# Side-chain swaps in an antibody Fv against a Corallococcus nuclear transport factor 2 family protein

The target is a nuclear transport factor 2 family protein from Corallococcus: MNDIRLTVEAFLQWWSSPKDFPAFSTRFAPGFSYRQEPDGMSDEDAVWFHEEKVPWTGLKVVEQEIAGNTASLVLEGDDPVTLLRMRASLKLMIQGAQVVSVSERIKILD

The starting Fv, numbered sequentially along its heavy and light chains, is: VH: EVQLQQSGAELVKPGASVKLSCTASGFDFILDRMHWVKQRPEQGLEWIGRISFNKLTAKYDPKFQGKATITADTSSNAAYLQLSSLTSEDTAVYFCARQRRLIDYWGQGTLVTVSS VL: DIVLTQSPASLAVSLGQRATISCRASESVSFLGIDKLHWYQQKPGQPPKLLIYRASILASGIPTRFSGSGSRTDFTLTINPVEADDVATYYCQQNVKSLYAFGGGTKLEIK

This is the structural model for those sequences.
Amino acid sequence: MNDIRLTVEAFLQWWSSPKDFPAFSTRFAPGFSYRQEPDGMSDEDAVWFHEEKVPWTGLKVVEQEIAGNTASLVLEGDDPVTLLRMRASLKLMIQGAQVVSVSERIKILD
Amino acid sequence: EVQLQQSGAELVKPGASVKLSCTASGFDFILDRMHWVKQRPEQGLEWIGRISFNKLTAKYDPKFQGKATITADTSSNAAYLQLSSLTSEDTAVYFCARQRRLIDYWGQGTLVTVSS
Amino acid sequence: DIVLTQSPASLAVSLGQRATISCRASESVSFLGIDKLHWYQQKPGQPPKLLIYRASILASGIPTRFSGSGSRTDFTLTINPVEADDVATYYCQQNVKSLYAFGGGTKLEIK
Repeated sequence: MNDIRLTVEAFLQWWSSPKDFPAFSTRFAPGFSYRQEPDGMSDEDAVWFHEEKVPWTGLKVVEQEIAGNTASLVLEGDDPVTLLRMRASLKLMIQGAQVVSVSERIKILD
Repeated sequence: EVQLQQSGAELVKPGASVKLSCTASGFDFILDRMHWVKQRPEQGLEWIGRISFNKLTAKYDPKFQGKATITADTSSNAAYLQLSSLTSEDTAVYFCARQRRLIDYWGQGTLVTVSS
Repeated sequence: DIVLTQSPASLAVSLGQRATISCRASESVSFLGIDKLHWYQQKPGQPPKLLIYRASILASGIPTRFSGSGSRTDFTLTINPVEADDVATYYCQQNVKSLYAFGGGTKLEIK
């Protein structure tokens, strides 16, 4: 059974609506890395900051590619706090049902 | 819910070392961190450092580099504070405290008394 | 390293009056619009207890006579009205980035 597609879907649910999916925190592997750019938090702090901030609205997955144990995602949405349109580029490394690493780069569109 | 139980009081001699323990329940060992805080008699709170259970890495206030060593054992749900080369300035209550987003649960404290 | 300076070091307030405690940071404790400054209450013989987080949000179970205000470098804890149960030392604490610091504390007494 291939868990990577299911794990990516679970990650997207959590990323989109973290307060509705608090159990996703158990899906980070021991020793996991999470890196937010630019000037973002890392690891545990990145997870908690993501859950602390106001989620984007109108979120769309504009690109998704799964190759081996890696998933690359591009998401776009609106930040309701700044009223800016945003893009997130995410690279996930997944082993089994757990996320081993996340690289997250945020960009303002226009 | 979260419960932090610290080891008992210590009476130690100058120059010795001591290792304090803090056992946790209700703790998420992937996303939670454990802090150690010093409070000398009639003094304020001093942050010593914290350990990440995710990577078992510790960070310290520069004042405690070389004095304090923070470790953890996820199999026993415990964090430890070792203090070396004890002097009278190390006489204090030492608290452990859980951080999820912020420090929100504290142990009862362990008194360490350094006397000759 | 961020230094937190509290004032006054101690104050005595009559029951029913307002107490105001200040915390000043040597650098901004704001990260992406979130002030990472928190207030703790420590009653004699007890461990500290979280009172207010992110400058102004009351922790669960804390009475509304406690309030916090300020941003970036200047913060205030207000107790109004002061009750006998409020005899304690109050500490501000910041966790911007990875190195933590506590203020020196403010001891509140009833006069």

All structures here are predicted, and all outcomes are computed from their interfaces rather than measured.

## Heavy N54R/light K36Y

This variant scores far below the starting design, which remains the reference. Heavy N54, in CDR-H2, hydrogen-bonds to the backbone of target G31 and F32, while light K36, in CDR-L1, rests against target M41. The variant cannot be placed reliably on the target. Arginine may be too long to reproduce asparagine's close backbone contacts, but either swap could be responsible.

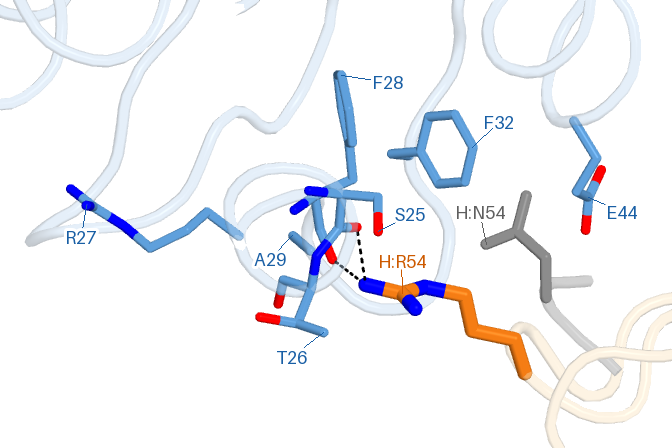
Heavy N54R near target F28, F32 and E44, with the old side chain gray, the new one orange and target residues blue. These views use one predicted model apiece and draw its polar contacts as dashes; only those that persist from model to model count as bonds in the text.

## Heavy I30V

Heavy I30V, in CDR-H1, ranks higher and becomes the reference. Valine keeps isoleucine's contacts with target P30 and F32 and adds target F28, suggesting that the shorter branched side chain seats better on this nonpolar patch. The gain comes despite the loss of backbone hydrogen bonds from heavy L31 to target W48 and from heavy N54 to target G31.

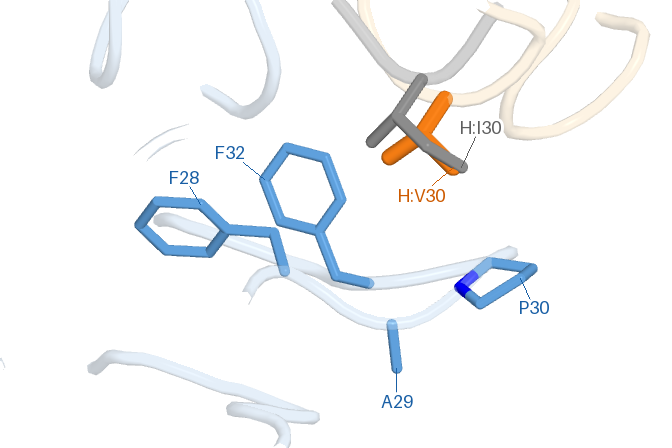
Heavy I30V with target F28, A29, P30 and F32.

## Heavy R101D

With heavy R101D, in CDR-H3, the design falls far below the reference. Arginine lies against target W48 and forms a salt bridge with target E51, whereas the aspartate variant has no dependable docking. A short, negative side chain probably forfeits both interactions and is repelled by this acidic helix.

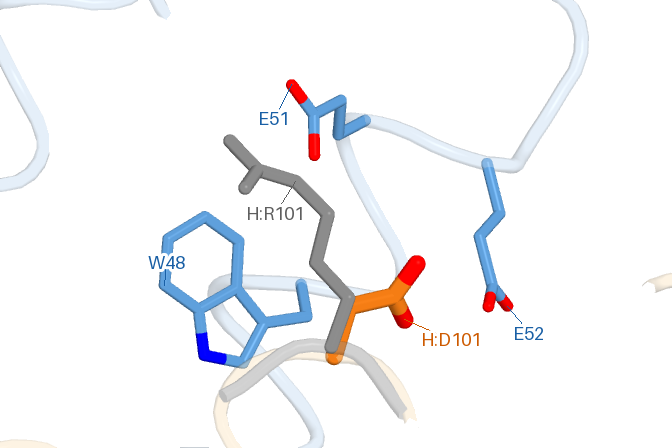
Heavy R101D, laid onto the earlier design's pose, with target W48, E51 and E52.

## Heavy L31E

Heavy L31E also ranks far lower. This CDR-H1 leucine nestles among target S25, F32, E44, V47 and W48, and with glutamate the predicted complex becomes uncertain. The likely cost is that of burying a negative charge among mostly nonpolar groups, next to another glutamate.

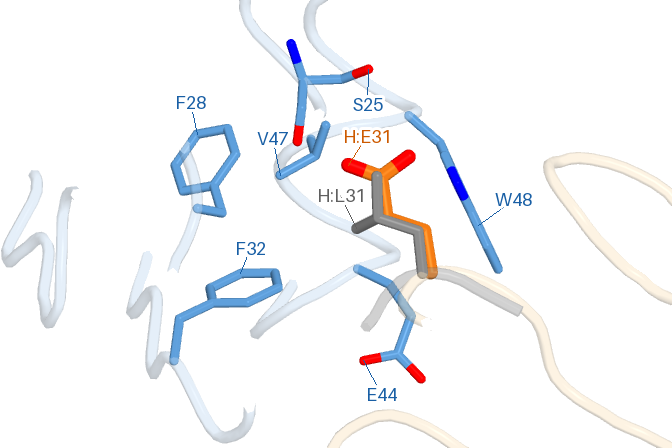
Heavy L31E among target F32, E44, V47 and W48.

## Heavy N54R/light F31T

The pair scores far below the reference. Heavy N54 bonds to the target backbone, and light F31, in CDR-L1, covers target M41 and F49; the model is too uncertain to assign contacts to their replacements. Both variants carrying heavy N54R fare badly, which casts suspicion on that swap without isolating it.

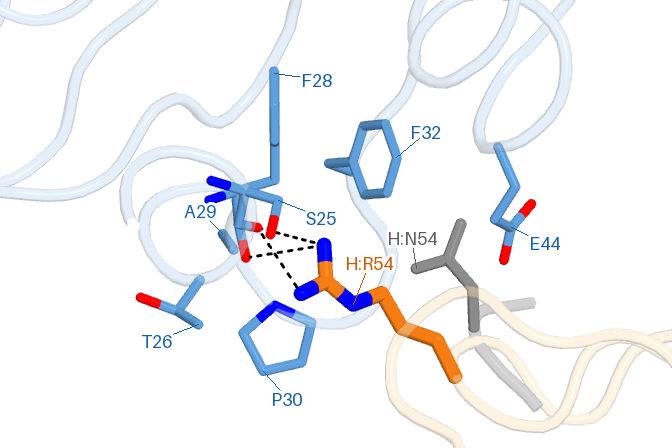
Heavy N54R near target F28, P30, F32 and E44.

## Heavy R100Y

Heavy R100Y, in CDR-H3, scores above the reference and is carried forward. Arginine contacts only target W48, whereas tyrosine also lies against target E51 and hydrogen-bonds to it. An aromatic ring with a hydroxyl plausibly suits this neighbouring tryptophan and glutamate. Elsewhere, heavy R33 gains a salt bridge to target E44 and contact with target W48, which heavy L31 no longer touches, and heavy N54 recovers its backbone-to-backbone bond with target G31.

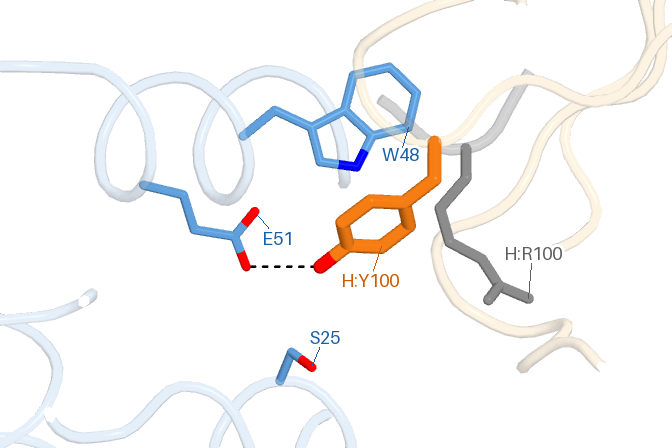
Heavy R100Y with target S25, W48 and E51.

## Light A59Q

Light A59Q ranks about level with the reference and is not kept. Neither residue at this CDR-L2 position makes lasting contact with the target, consistent with the lack of effect.

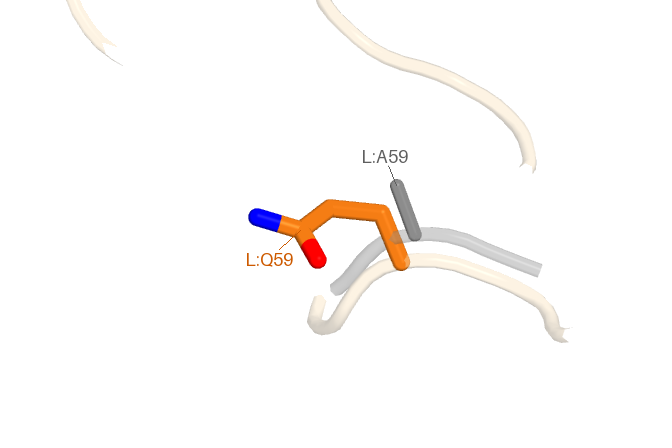
Light A59Q, with no target residue close enough to be drawn.

## Light S30T/F31I

These CDR-L1 swaps leave the ranking essentially unchanged, so the reference stands. Light position 30 does not engage the target steadily in either form. Isoleucine at light 31 only grazes target M41, where phenylalanine rests against it, suggesting that this contact contributes little.

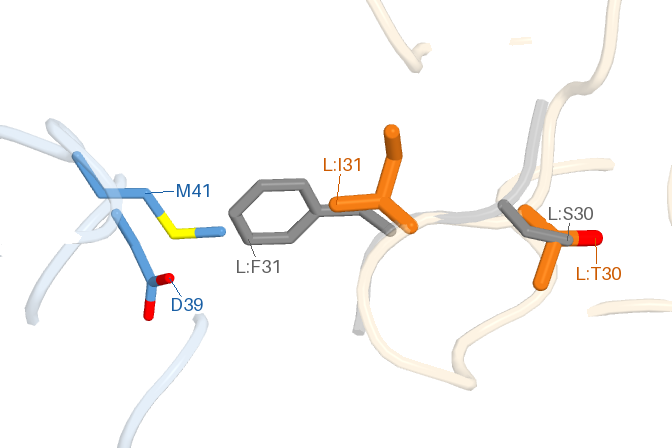
Light S30T/F31I with target D39 and M41.

## Heavy D28N/F29K

Heavy D28N/F29K, in CDR-H1, ranks higher, and both swaps enter the reference. Aspartate at heavy 28 merely brushes target S25 and T26, while asparagine hydrogen-bonds to target S25. Heavy position 29 has no persistent target contact before or after. Farther away, heavy R101 gains a salt bridge to target E52 and light L32 reaches target D39. The new hydrogen bond may help, as may a more positive charge facing an acidic surface, but the two swaps' contributions cannot be separated.

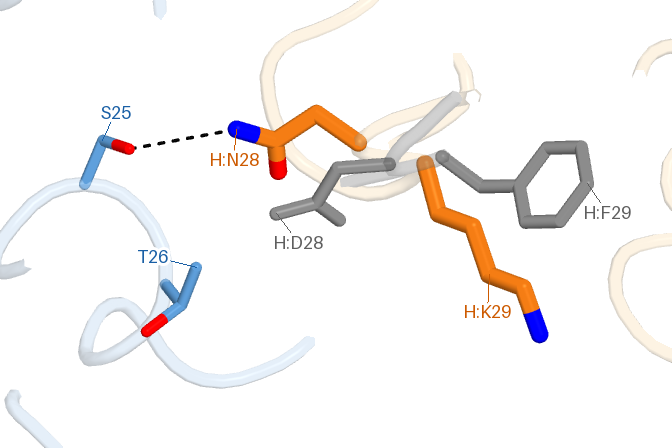
Heavy D28N/F29K with target S25 and T26.

## Heavy F53M

Heavy F53M scores far below the new reference. Neither side chain at this CDR-H2 position consistently touches the target, and the only contact lost is between light L32 and target D39. The contacts do not explain so large a drop. The ring may support the loop that presents heavy S52, N54 and K55.

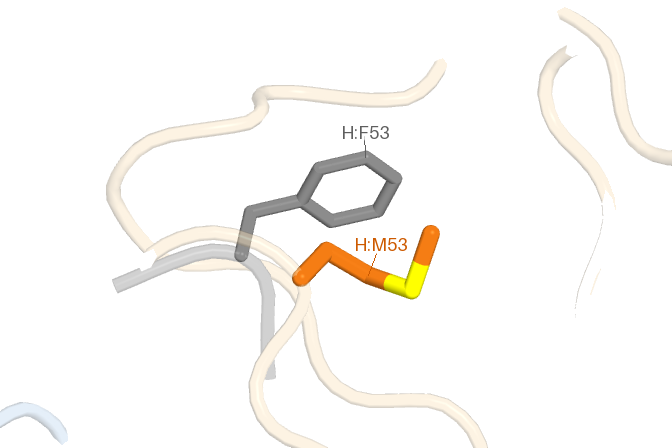
Heavy F53M, with no target residue near enough to show.

## Light F31I/S98N

This variant scores on a par with the reference and is set aside. Light 31 loses its contact with target M41, and light 98, in CDR-L3, makes no regular contact as either residue. The salt bridge from heavy R101 to target E52 also disappears, without evident cost.

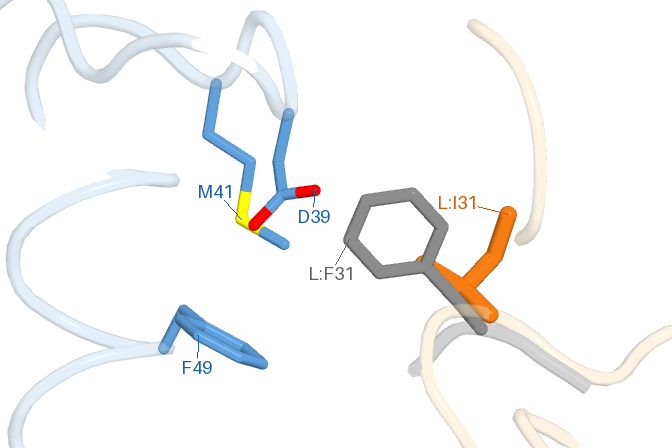
Light F31I with target D39, M41 and F49.

## Heavy N28G/R101Q

Heavy N28G/R101Q ranks far lower. Glycine removes the side chain at the position bonded to target S25, and glutamine removes the charge that pairs with target E51 and E52. No trustworthy arrangement is predicted. Alongside heavy R101D, this suggests that heavy 101 needs a positive charge, although the glycine may share the blame.

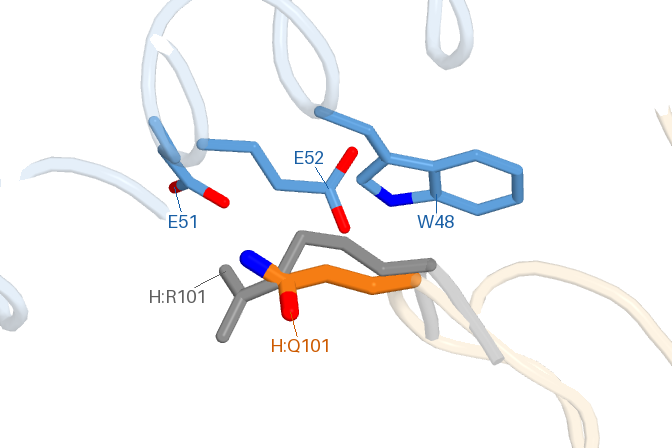
Heavy R101Q, laid onto the earlier design's pose, with target W48, E51 and E52.

## Light L99P

Light L99P makes no appreciable difference to the ranking and is not adopted. Proline restricts the backbone, but neither it nor leucine holds a target contact from this CDR-L3 position.

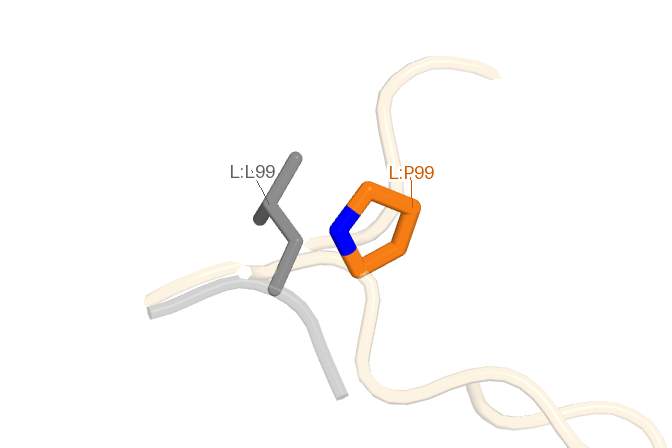
Light L99P, with no target residue within drawing distance.

## Heavy N54F/Y100I

Together, heavy N54F/Y100I score far below the reference. Asparagine hydrogen-bonds to the backbone of target G31 and F32, and tyrosine to target E51. Neither new side chain can make such bonds, and the variant's position on the target is unresolved. Lost polar contacts are a plausible cause, at either site or both.

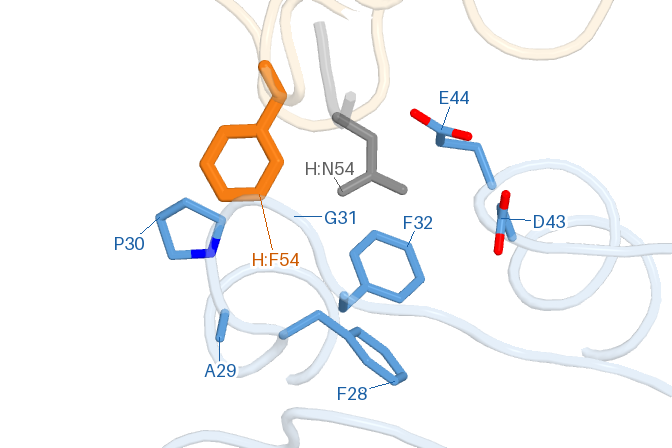
Heavy N54F near target G31, F32, D43 and E44.

## Light S98N

On its own, light S98N ranks alongside the reference, which is retained. Serine has no stable target contact, and asparagine only skims target D45, apparently too lightly to matter.

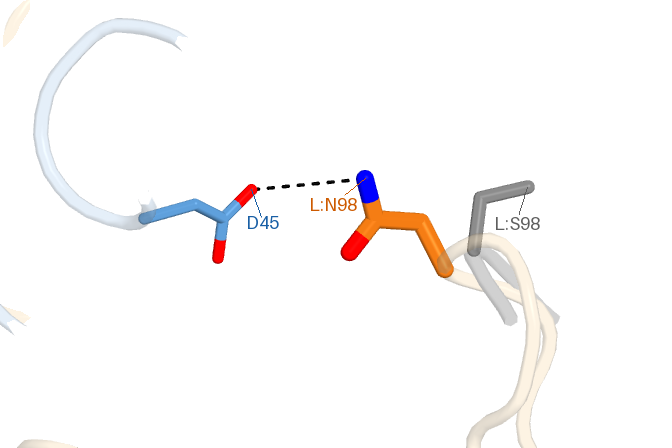
Light S98N with target D45.

## Heavy Q99V/light R54K

This combination ranks far lower. Heavy Q99, in CDR-H3, sits against target W48, which valine hardly reaches. In CDR-L2, lysine at light 54 preserves arginine's salt bridge to target E52. Light F31 gains contact with target F49, but heavy N28 loses its bond to target S25, and heavy Y100 and R101 lose packing against target E51 and E52, respectively. Valine may unsettle CDR-H3, though a cost from the lysine cannot be excluded.

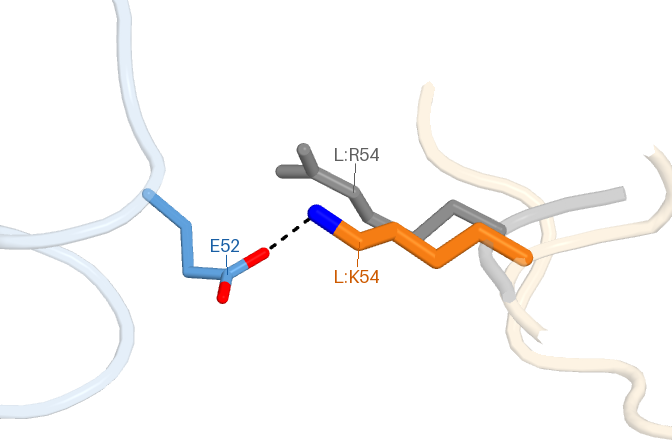
Light R54K with target E52.

## Light F31I

Light F31I alone scores about even with the reference and is not carried forward. Isoleucine here maintains phenylalanine's contact with target M41, while target E52 trades its salt bridge with heavy R101 for one with light K36. The aromatic ring appears dispensable.

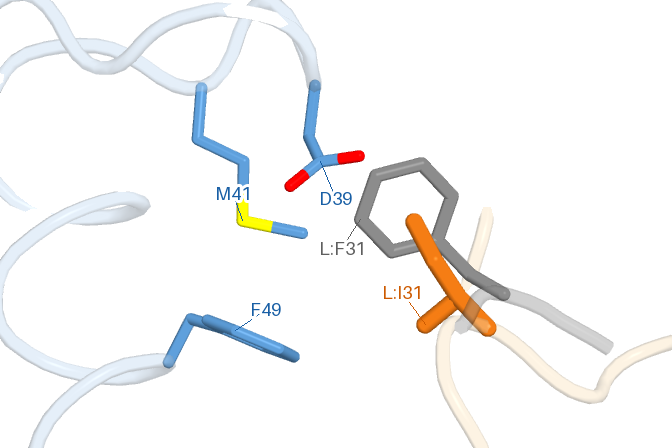
Light F31I beside target D39, M41 and F49.

## The final design and what the target favors

The best design carries heavy D28N/F29K/I30V/R100Y with an unchanged light chain. It ranks far higher than the start, and its interface is confidently predicted.

Its sequence is: VH: EVQLQQSGAELVKPGASVKLSCTASGFNKVLDRMHWVKQRPEQGLEWIGRISFNKLTAKYDPKFQGKATITADTSSNAAYLQLSSLTSEDTAVYFCARQYRLIDYWGQGTLVTVSS VL: DIVLTQSPASLAVSLGQRATISCRASESVSFLGIDKLHWYQQKPGQPPKLLIYRASILASGIPTRFSGSGSRTDFTLTINPVEADDVATYYCQQNVKSLYAFGGGTKLEIK

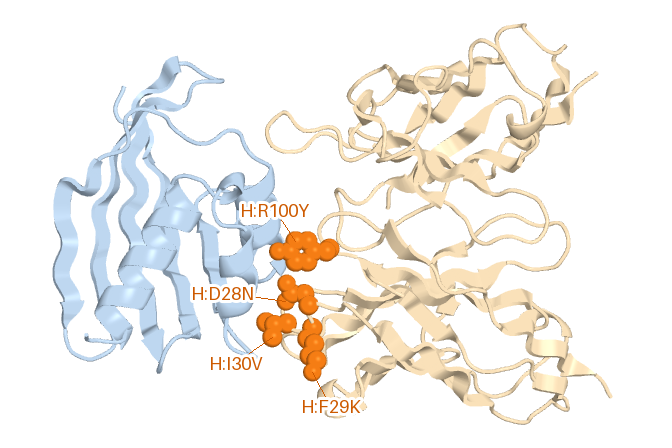
The whole final complex, with the target pale blue, the binder pale orange and side chains that differ from the start as orange spheres.

The predictions favor an interface carried mainly by the heavy chain. The nonpolar surface around target F28, P30, F32 and V47 suits a compact valine at heavy 30 and leucine at heavy 31. The backbone of target G31 and F32 suits a small hydrogen-bonding residue, asparagine, at heavy 54. Target W48 and E51 favor tyrosine at heavy 100, flanked by glutamine at 99 and arginine at 101. Heavy N28 and K29 are favored as a pair.

Positive side chains meet the target's acidic residues throughout the model. Heavy R101 pairs with target E51 and E52, light R54 with target E52, heavy R33 with target E44 and D45, and heavy K55 with target D43, although the last two binder positions are never varied.

The predictions disfavor acidic residues at heavy 31 or 101 and methionine in place of heavy F53, even though that residue lacks a steady target contact. Bulky residues at heavy 54 also look unfavorable, on the evidence of paired swaps only. Light 31 tolerates isoleucine, and the swaps tried at light 30, 59, 98 and 99 offer no gain in predicted binding.